The surface that this antibody Fv covers on its target, a SnoaL-like domain-containing protein from Actinomycetes bacterium, takes in the face of a helix, several strands and the neighbouring loops. The helix mixes charged and nonpolar side chains, the strands are largely hydrophobic, and the loops carry several aspartates. All structures and outcomes here come from a model's predictions, not from measurement.

Target sequence: MMAHMKPIETAKRYIELFNARKFTEMGELFAEDSLWESPSDTPATRGRDAIIDRYSAMAETITDMQMTDARFYELDNVVIVEMQTSNPDGPVGRVVDVFDIDNEGRISRMTGYAGPPRLS

Starting design: VH: EVQLVQSGAEVKKPGESLKISCKGSGYRFRHFLIGWVRQMPGKGLEWMGVIDLFFSQTRYSPSFQGQVTISADKSISTAYLQWSSLKASDTAMYYCARALLTNLYQPSDYYLDVWGKGTTVTVSS VL: QSVLTQPPSASGTPGQRVTISCSGSSSNIGGSYVYWYQQLPGTAPKLFIYRNSRRPSGVPDRFSGSKSGTSASLAISGLRSEDEADYYCAANDVSLRVFVFGTGTKVTVL

The predicted pose of the binder on its target:
């Protein structure tokens, strides 16, 4: 089933499921041994279950945050998504997620880069 | 229901070691952070540092780096603040507090939402 | 070095509005959320304002927070005797990667 999704569609589905807080379904997009990382100052989170558990725990405190204004760039099995994180009080930050998609159409690595919100 | 229970008051002499504790309950302790705050008698709040229990990372205020050790035992949902050699100037109230991230992508960006009642430490001859 | 500056005291009579200022920089208040803590005499601090202006459950709506540029403000409308406490602003300093408290303001009800 996942073999039918193009890499860009997997990344789009990730954002939809994150915004809907459907983390069990979002876990289906990740490879079992997938890696989630931010290069700047956190250790990588390894494994589908650990990644989903972290999102679930953090969502208890970030209940109204949304990923918005996504722009997608795809080359082969890599998708880059440039987007904003927002809540009802306004922009929270800008993010770039880099998705590495494996041969089964699953996320094998997701690397997040974060910056301040857009000023205008 | 989220609670932080701190160990009891301590009366110590200069040069003695001390380890005080902060036990969390009512939430998934190992997925969050615990911060430590000093309040000297009649003074304001001073951030000492924080431990990220998920990534097992600790950050210290520059004023406290090398002065104290922050640690945790995840198996019993307990964080610790420790001195190897107390000084009279360590006399203060010490609070632990749960820290929450403000952004999924900024793990060093947090605030303190639930506080323990504090541990009084008195260091005198 | 990173310090959020508050007036040392503020006072009012019951029913009045009291405002507490908090001055910082672009690396703390200007670049991140502002929090406010109330500390009643002899007790632990309690979160009163988060995300610049939001109140946790159980905090009276007469407490309001705001932020403009590198400054923030806590307002207490309808001042009551139980509001007599120390109030601290706080923010992350994104440049130094530290959490910073304000110098504190003692509110007295006359």
């Amino acid at each position: 089933m996942m073999a039918h999704m193009k890499p860009i569609e997997t990344a789009k589905r990730y954002i939809e499921l994150f915004n809907a807080r459907k983390f069990t379904e979002m876990g289906e997009l990740f490879a079992e041994d997938s890696l989630w990382e931010s290069p700047s100052d956190t250790p990588a989170t390894r494994g589908r279950d650990a990644i989903i558990d972290r999102y679930s725990a953090m969502a208890e405190t970030i209940t109204d945050m949304q990923m918005t204004d996504a722009r997608f760039y795809e080359l082969d099995n890599v998708v880059i998504v440039e987007m904003q994180t927002s809540n009802p009080d306004g922009p929270v930050g800008r993010v770039v997620d880099v998705f590495d998609i494996d041969n089964e159409g699953r996320i094998s690595r997701m690397t997040g880069y974060a910056g301040p919100p857009r000023l205008s | 229901e989220v609670q932080l229970v701190q160990s009891g008051a301590e009366v110590k002499k200069p040069g003695e070691s001390l380890k005080i504790s902060c036990k969390g309950s009512g939430y998934r302790f190992r997925h969050f952070l615990i911060g430590w705050v000093r309040q000297m008698p009649g003074k304001g709040l001073e951030w000492m540092g924080v431990i990220d229990l998920f990534f097992s990372q600790t950050r210290y205020s520059p004023s406290f780096q090398g002065q104290v050790t922050i640690s945790a035992d995840k198996s019993i949902s307990t964080a610790y603040l420790q001195w190897s050699s107390l000084k009279a100037s360590d006399t203060a109230m010490y609070y632990c507090a749960r820290a929450l991230l403000t952004n999924l992508y900024q793990p060093s960006d947090y605030y303190l939402d639930v506080w323990g009642k504090g541990t009084t430490v008195t260091v005198s001859s | 070095q990173s310090v959020l500056t508050q007036p040392p005291s503020a006072s009012g009579t019951p029913g009045q509005r009291v405002t507490i200022s908090c001055s910082g920089s672009s690396s703390n208040i200007g670049g991140s959320y502002v929090y406010w803590y109330q500390q009643l005499p002899g007790t632990a601090p309690k979160l009163f304002i988060y995300r610049n202006s939001r109140r946790p459950s159980g905090v009276p709506d007469r407490f309001s927070g705001s932020k403009s540029g590198t400054s923030a403000s806590l307002a207490i409308s309808g001042l009551r005797s139980e509001d007599e406490a120390d109030y601290y602003c706080a923010a992350n300093d994104v440049s130094l990667r530290v959490f910073v408290f304000g110098t504190g303001t003692k509110v007295t009800v006359l």

Numbering is sequential along each chain, and binder residues are marked heavy or light. At the start, the first two heavy-chain CDR loops meet the target helix around Asp53 to Glu60 and the loop around Pro43. CDR-H3 reaches the strands, while light-chain arginines pair with target aspartates. Each variant is compared with the parent, the best design so far.

With heavy L100Q, the model sees about the same likelihood of binding, and the parent stays. Leucine rests against target Thr61, whereas glutamine only grazes Glu60 and Thr61. That small nonpolar contact appears to contribute little.

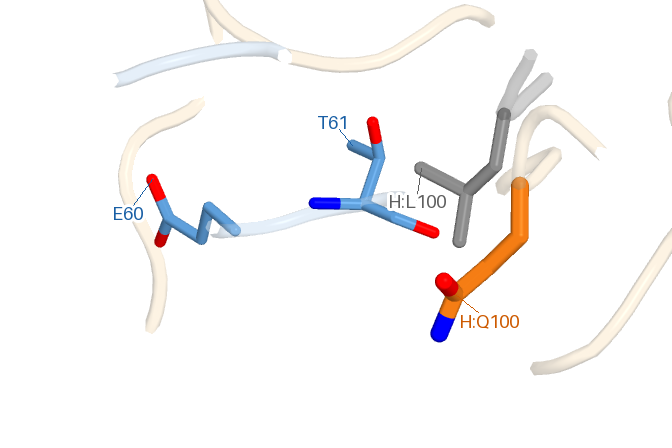
Heavy L100Q beside target Glu60 and Thr61, with the old side chain in gray, the new one in orange and target residues in blue. Throughout, dashed lines are the polar contacts of just the one model drawn; the description keeps to bonds found in a majority of the models.

Heavy F32H is expected neither to help nor to hurt, and is not kept. Both rings lie at the fringe of target Ala57, Glu60 and Thr61, so a more polar ring has little packing to disturb. Heavy Tyr105 gains contact with target Gly112, without evident benefit.

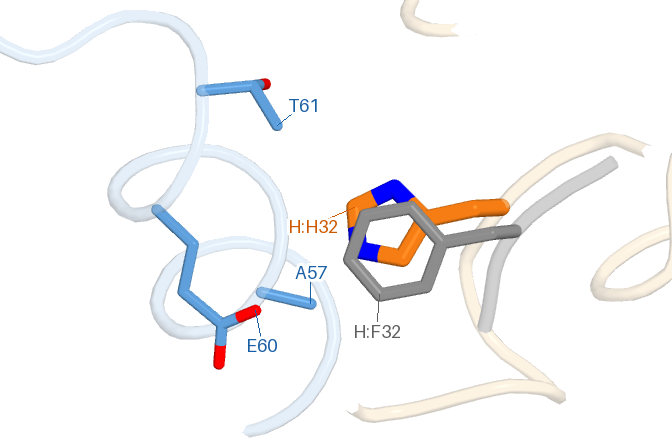
Heavy F32H near target Ala57, Glu60 and Thr61.

Heavy R30P, also in CDR-H1, leaves predicted binding much as it was, so the parent is unchanged. Neither arginine nor proline touches the target consistently, which may be why losing a charge and restricting the backbone is tolerated. Elsewhere, heavy Leu104 picks up target Ile62.

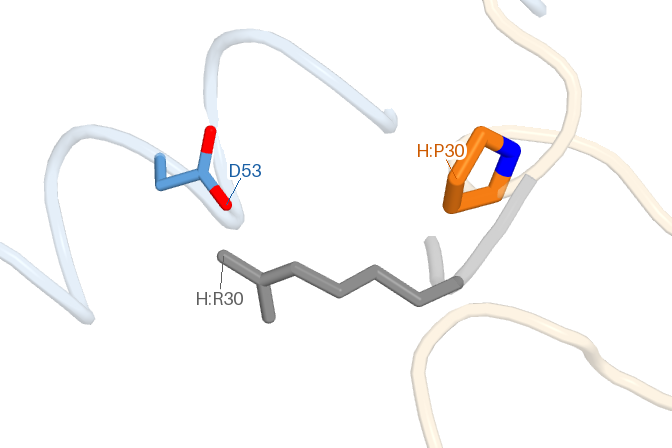
Heavy R30P, shown with target Asp53.

In CDR-H2, heavy F54D makes the design far less likely to bind, by the model. Phenylalanine lies against target Thr45 and Arg54, while aspartate forms a salt bridge with Arg54. Heavy Tyr105 also loses target Met67, and light Arg51 loses its hydrogen bond to target Asn87. A carboxylate is costly to take out of water, and the new ion pair probably cannot replace the ring's packing.

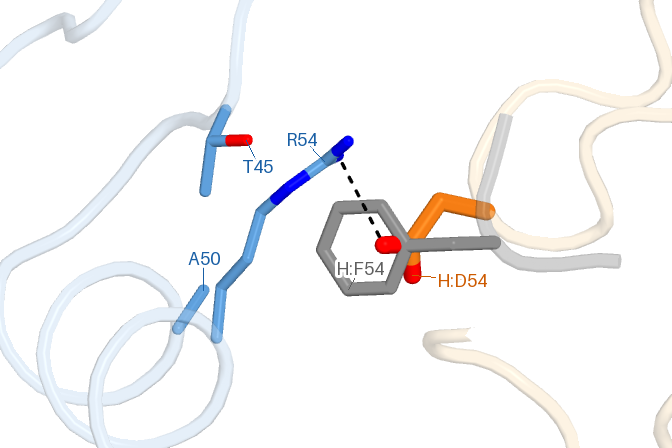
Heavy F54D with target Thr45, Ala50 and Arg54.

Next door, heavy F55H is expected to hurt. Phenylalanine spans target Thr42, Pro43 and Arg54, but histidine retains only Pro43. Contacts shift in both directions elsewhere: for example, light Arg54 gains a salt bridge to target Asp64, while heavy Asn103 leaves target Val92. A plausible reading is that histidine gives up local packing without supplying a new interaction of its own.

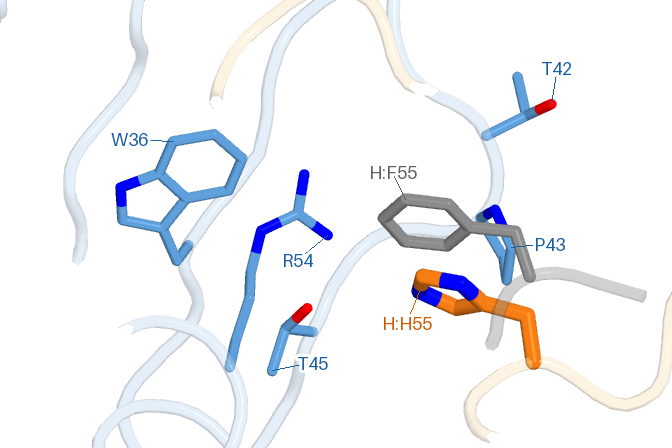
Heavy F55H with target Thr42, Pro43 and Arg54.

The heavy F32L variant is much less likely to bind, according to the model. The parent's phenylalanine only brushes the target helix, and the variant cannot be placed on the target reliably, so there are no new contacts to interpret. The old contacts do not explain so large a loss.

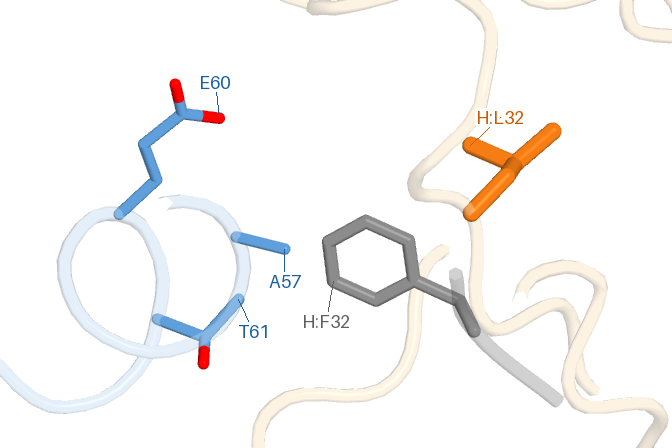
Heavy F32L, shown with target Ala57, Glu60 and Thr61.

Heavy F54E is expected to hurt badly. It removes the ring that meets target Thr45 and Arg54, and no dependable bound arrangement emerges. Since glutamate and aspartate both fare poorly, the trouble seems to be the exchange of a hydrophobic ring for an acid, whatever its reach.

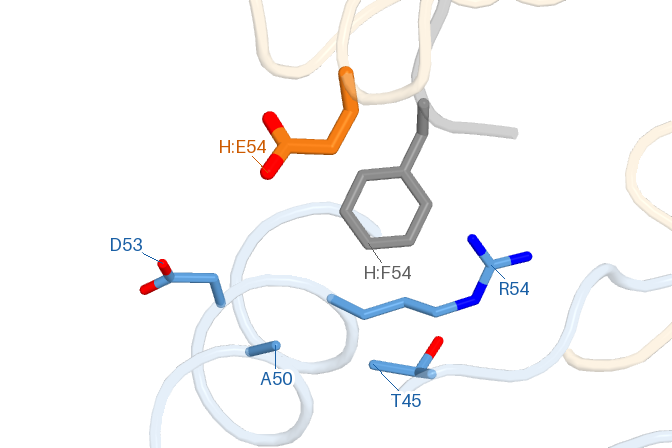
Heavy F54E with target Thr45, Ala50, Asp53 and Arg54.

Heavy F32N makes no appreciable difference to predicted binding, and the starting design remains the parent. Asparagine keeps just a glancing contact with target Thr61. The position evidently does not require a ring, so lost aromaticity alone cannot account for the leucine result.

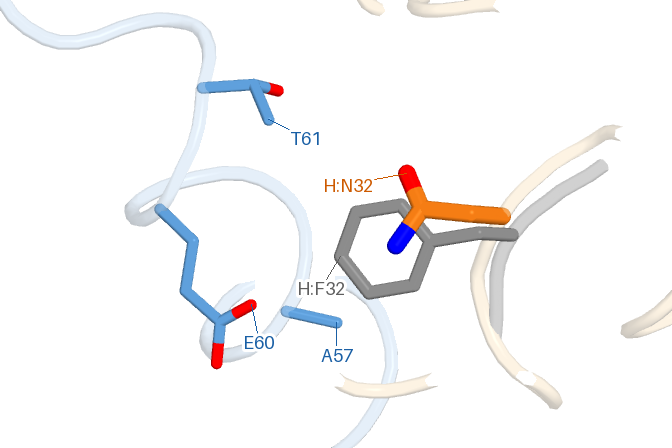
Heavy F32N near target Ala57, Glu60 and Thr61.

In CDR-H3, heavy Q106E is expected to help, and this variant becomes the parent. Glutamine skims target Ala114 and Gly115, whereas glutamate has no persistent partner on the target. Heavy Tyr105 also loses its contact with target Met67. The added negative charge might influence the loop's conformation, but the contacts do not explain the gain.

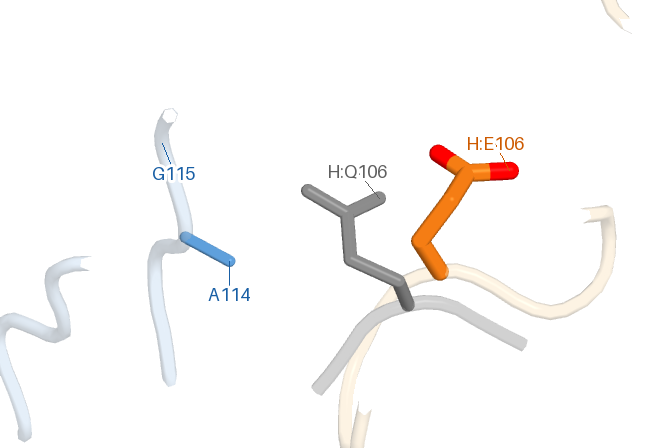
Heavy Q106E beside target Ala114 and Gly115.

Adding heavy N103R makes binding more likely, by the model, and the substitution is carried forward. Arginine lies against target Val92, as asparagine does. The gains occur at its neighbours: heavy Leu104 now meets target Val95, and heavy Tyr105 gains packing against target Asp97 and Tyr113. The longer side chain may help seat the tip of CDR-H3 on the strands, although it forms no salt bridge with the target.

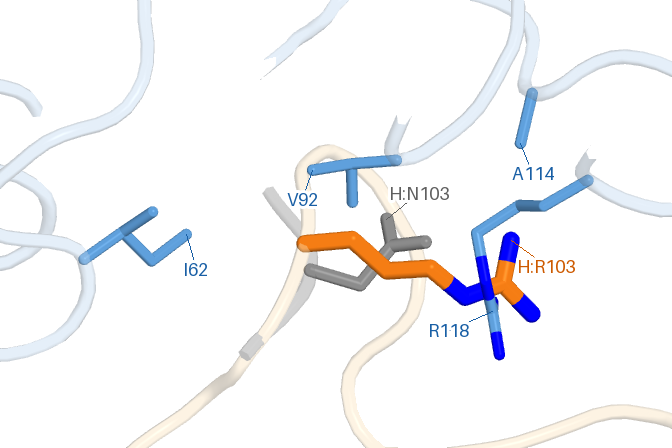
Heavy N103R among target Ile62, Val92, Ala114 and Arg118.

Heavy Q57L is predicted to be roughly neutral and is not adopted. Glutamine touches target Pro43, and leucine extends that contact to Thr42. A little more nonpolar contact with this loop apparently brings no net advantage.

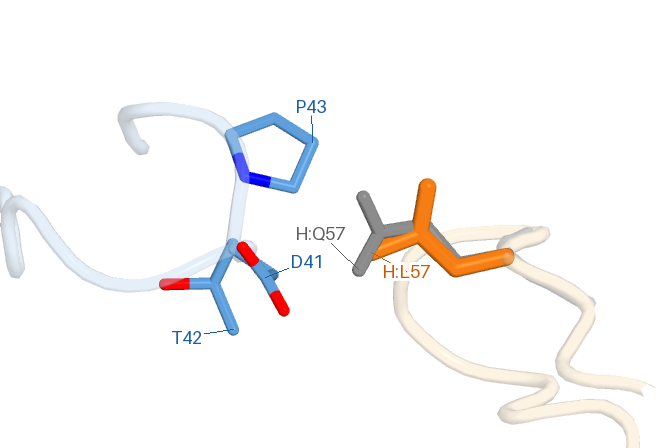
Heavy Q57L beside target Asp41, Thr42 and Pro43.

The substitution heavy F55R is expected to help, and it joins heavy Q106E and N103R in the parent. Arginine keeps the contact with target Pro43 and trades packing against Thr42 and Arg54 for a salt bridge to Asp41, which heavy Arg59 no longer pairs with. It also brings a positive charge close to target Arg54, a possible cost.

Around it, heavy Gln57 exchanges its contact with target Pro43 for a hydrogen bond to the Thr42 backbone. Heavy Leu101 forms a backbone-to-backbone hydrogen bond with target Thr61 as heavy Leu100 loses that residue, and heavy Arg103 reaches target Pro117. Unlike histidine, arginine is long and reliably charged, which may let it make up for the missing ring.

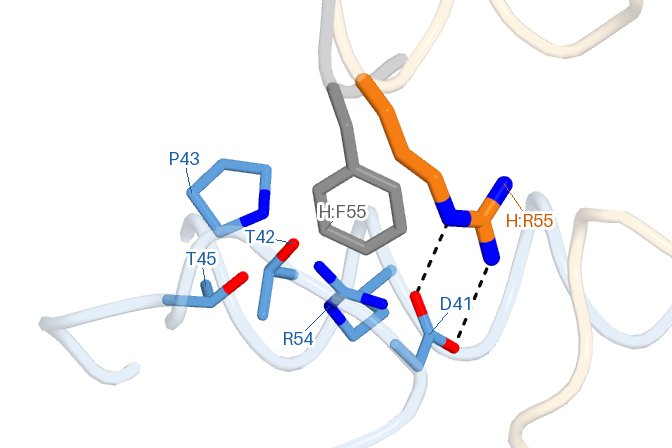
Heavy F55R with target Asp41, Thr42, Pro43 and Arg54.

With heavy F54W, the model finds binding far less likely. In the current parent, phenylalanine sits on target Asp53, Arg54 and Ala57, whereas tryptophan meets Thr45 and Arg54. CDR-H1 rearranges too. Heavy Arg28 gains helix contacts, but heavy Arg30 loses its salt bridge to target Asp53, and heavy His31 loses target Ser56 and its hydrogen bond to Glu60. The larger ring probably shifts the binder on the helix, suggesting that size matters as well as aromatic character.

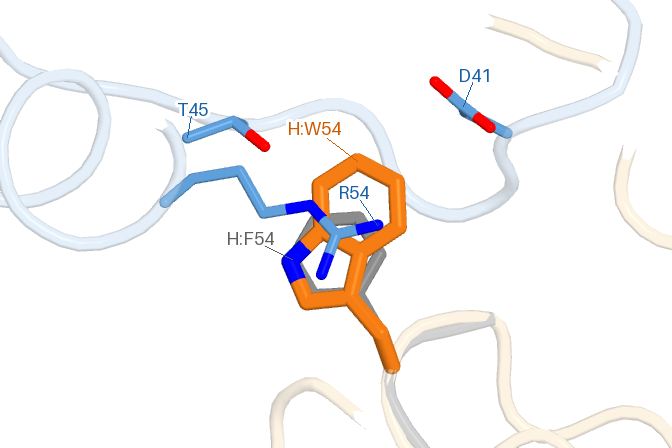
Heavy F54W with target Asp41, Thr45 and Arg54, the old binder overlaid on the new pose.

Heavy R28Q is expected to hurt substantially. Arginine forms a salt bridge with target Glu60, while the shorter, neutral glutamine rests on Ala57. Heavy His31 again loses target Ser56 and its hydrogen bond to Glu60, and heavy Phe54 loses target Asp53. The ion pair may therefore help align this whole part of the binder with the helix.

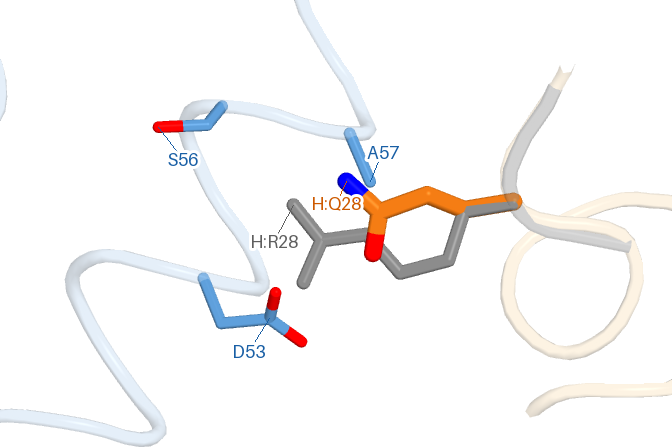
Heavy R28Q with target Asp53, Ser56 and Ala57, the old binder overlaid on the new pose.

By the model, the heavy R103G variant is far less likely to bind. Arginine's contacts with target Val92 and Pro117 disappear, and glycine scarcely reaches Met65. Along the target helix, heavy Arg28 gains contacts while heavy His31 and Phe54 lose some. Glycine removes the side chain and frees the backbone, and either effect could unsettle CDR-H3 and the wider pose.

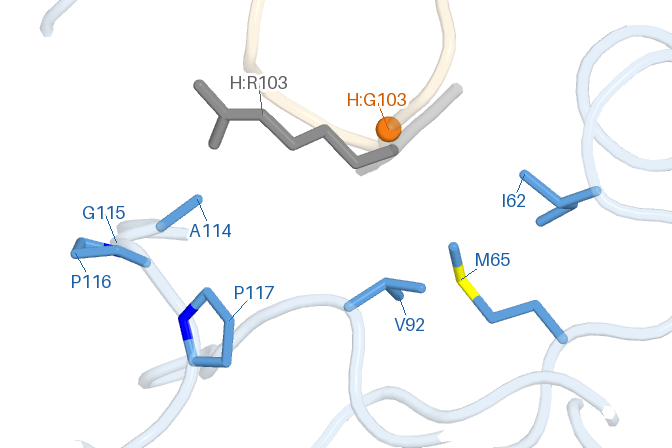
Heavy R103G with target Met65, Val92 and Pro117.

The best design overall carries heavy F55R, N103R and Q106E. The model rates it far more likely to bind than the starting design and is confident of its interface.

Final design: VH: EVQLVQSGAEVKKPGESLKISCKGSGYRFRHFLIGWVRQMPGKGLEWMGVIDLFRSQTRYSPSFQGQVTISADKSISTAYLQWSSLKASDTAMYYCARALLTRLYEPSDYYLDVWGKGTTVTVSS VL: QSVLTQPPSASGTPGQRVTISCSGSSSNIGGSYVYWYQQLPGTAPKLFIYRNSRRPSGVPDRFSGSKSGTSASLAISGLRSEDEADYYCAANDVSLRVFVFGTGTKVTVL

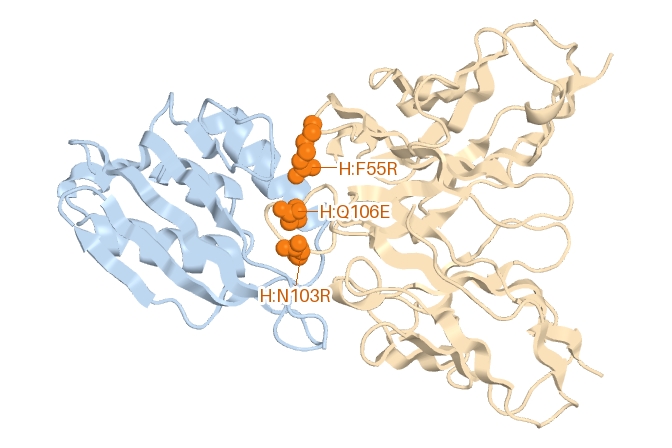
The final complex, with the target in pale blue, the binder in pale orange and the side chains that differ from the start as orange spheres.

For this target, the predictions favor a binder that covers the strands with nonpolar and aromatic side chains and meets the surrounding acids with arginines. Heavy Leu104 lies against target Met58, Thr85 and Val95, while heavy Tyr105 packs across the strands and hydrogen bonds to target Asp97. Light Arg51 and light Arg54 pair with target Asp89. These roles rest on modelled contacts alone, since no variant alters those residues.

The substitutions support arginine at heavy 28 opposite target Glu60, phenylalanine at heavy 54 against the helix, and arginine at heavy 55 within reach of target Asp41. They also favor arginine at heavy 103 against target Val92 and Pro117, and glutamate at heavy 106, for reasons that remain unclear. Heavy 30, 57 and 100 each tolerate the substitution tried, although heavy Arg30 and Gln57 make polar contacts in the final design and may be less free to change there.

The predictions argue against acids or tryptophan at heavy 54, histidine at heavy 55, glutamine at heavy 28 and glycine at heavy 103. Leucine is also disfavored at heavy 32, even though histidine and asparagine are tolerated there.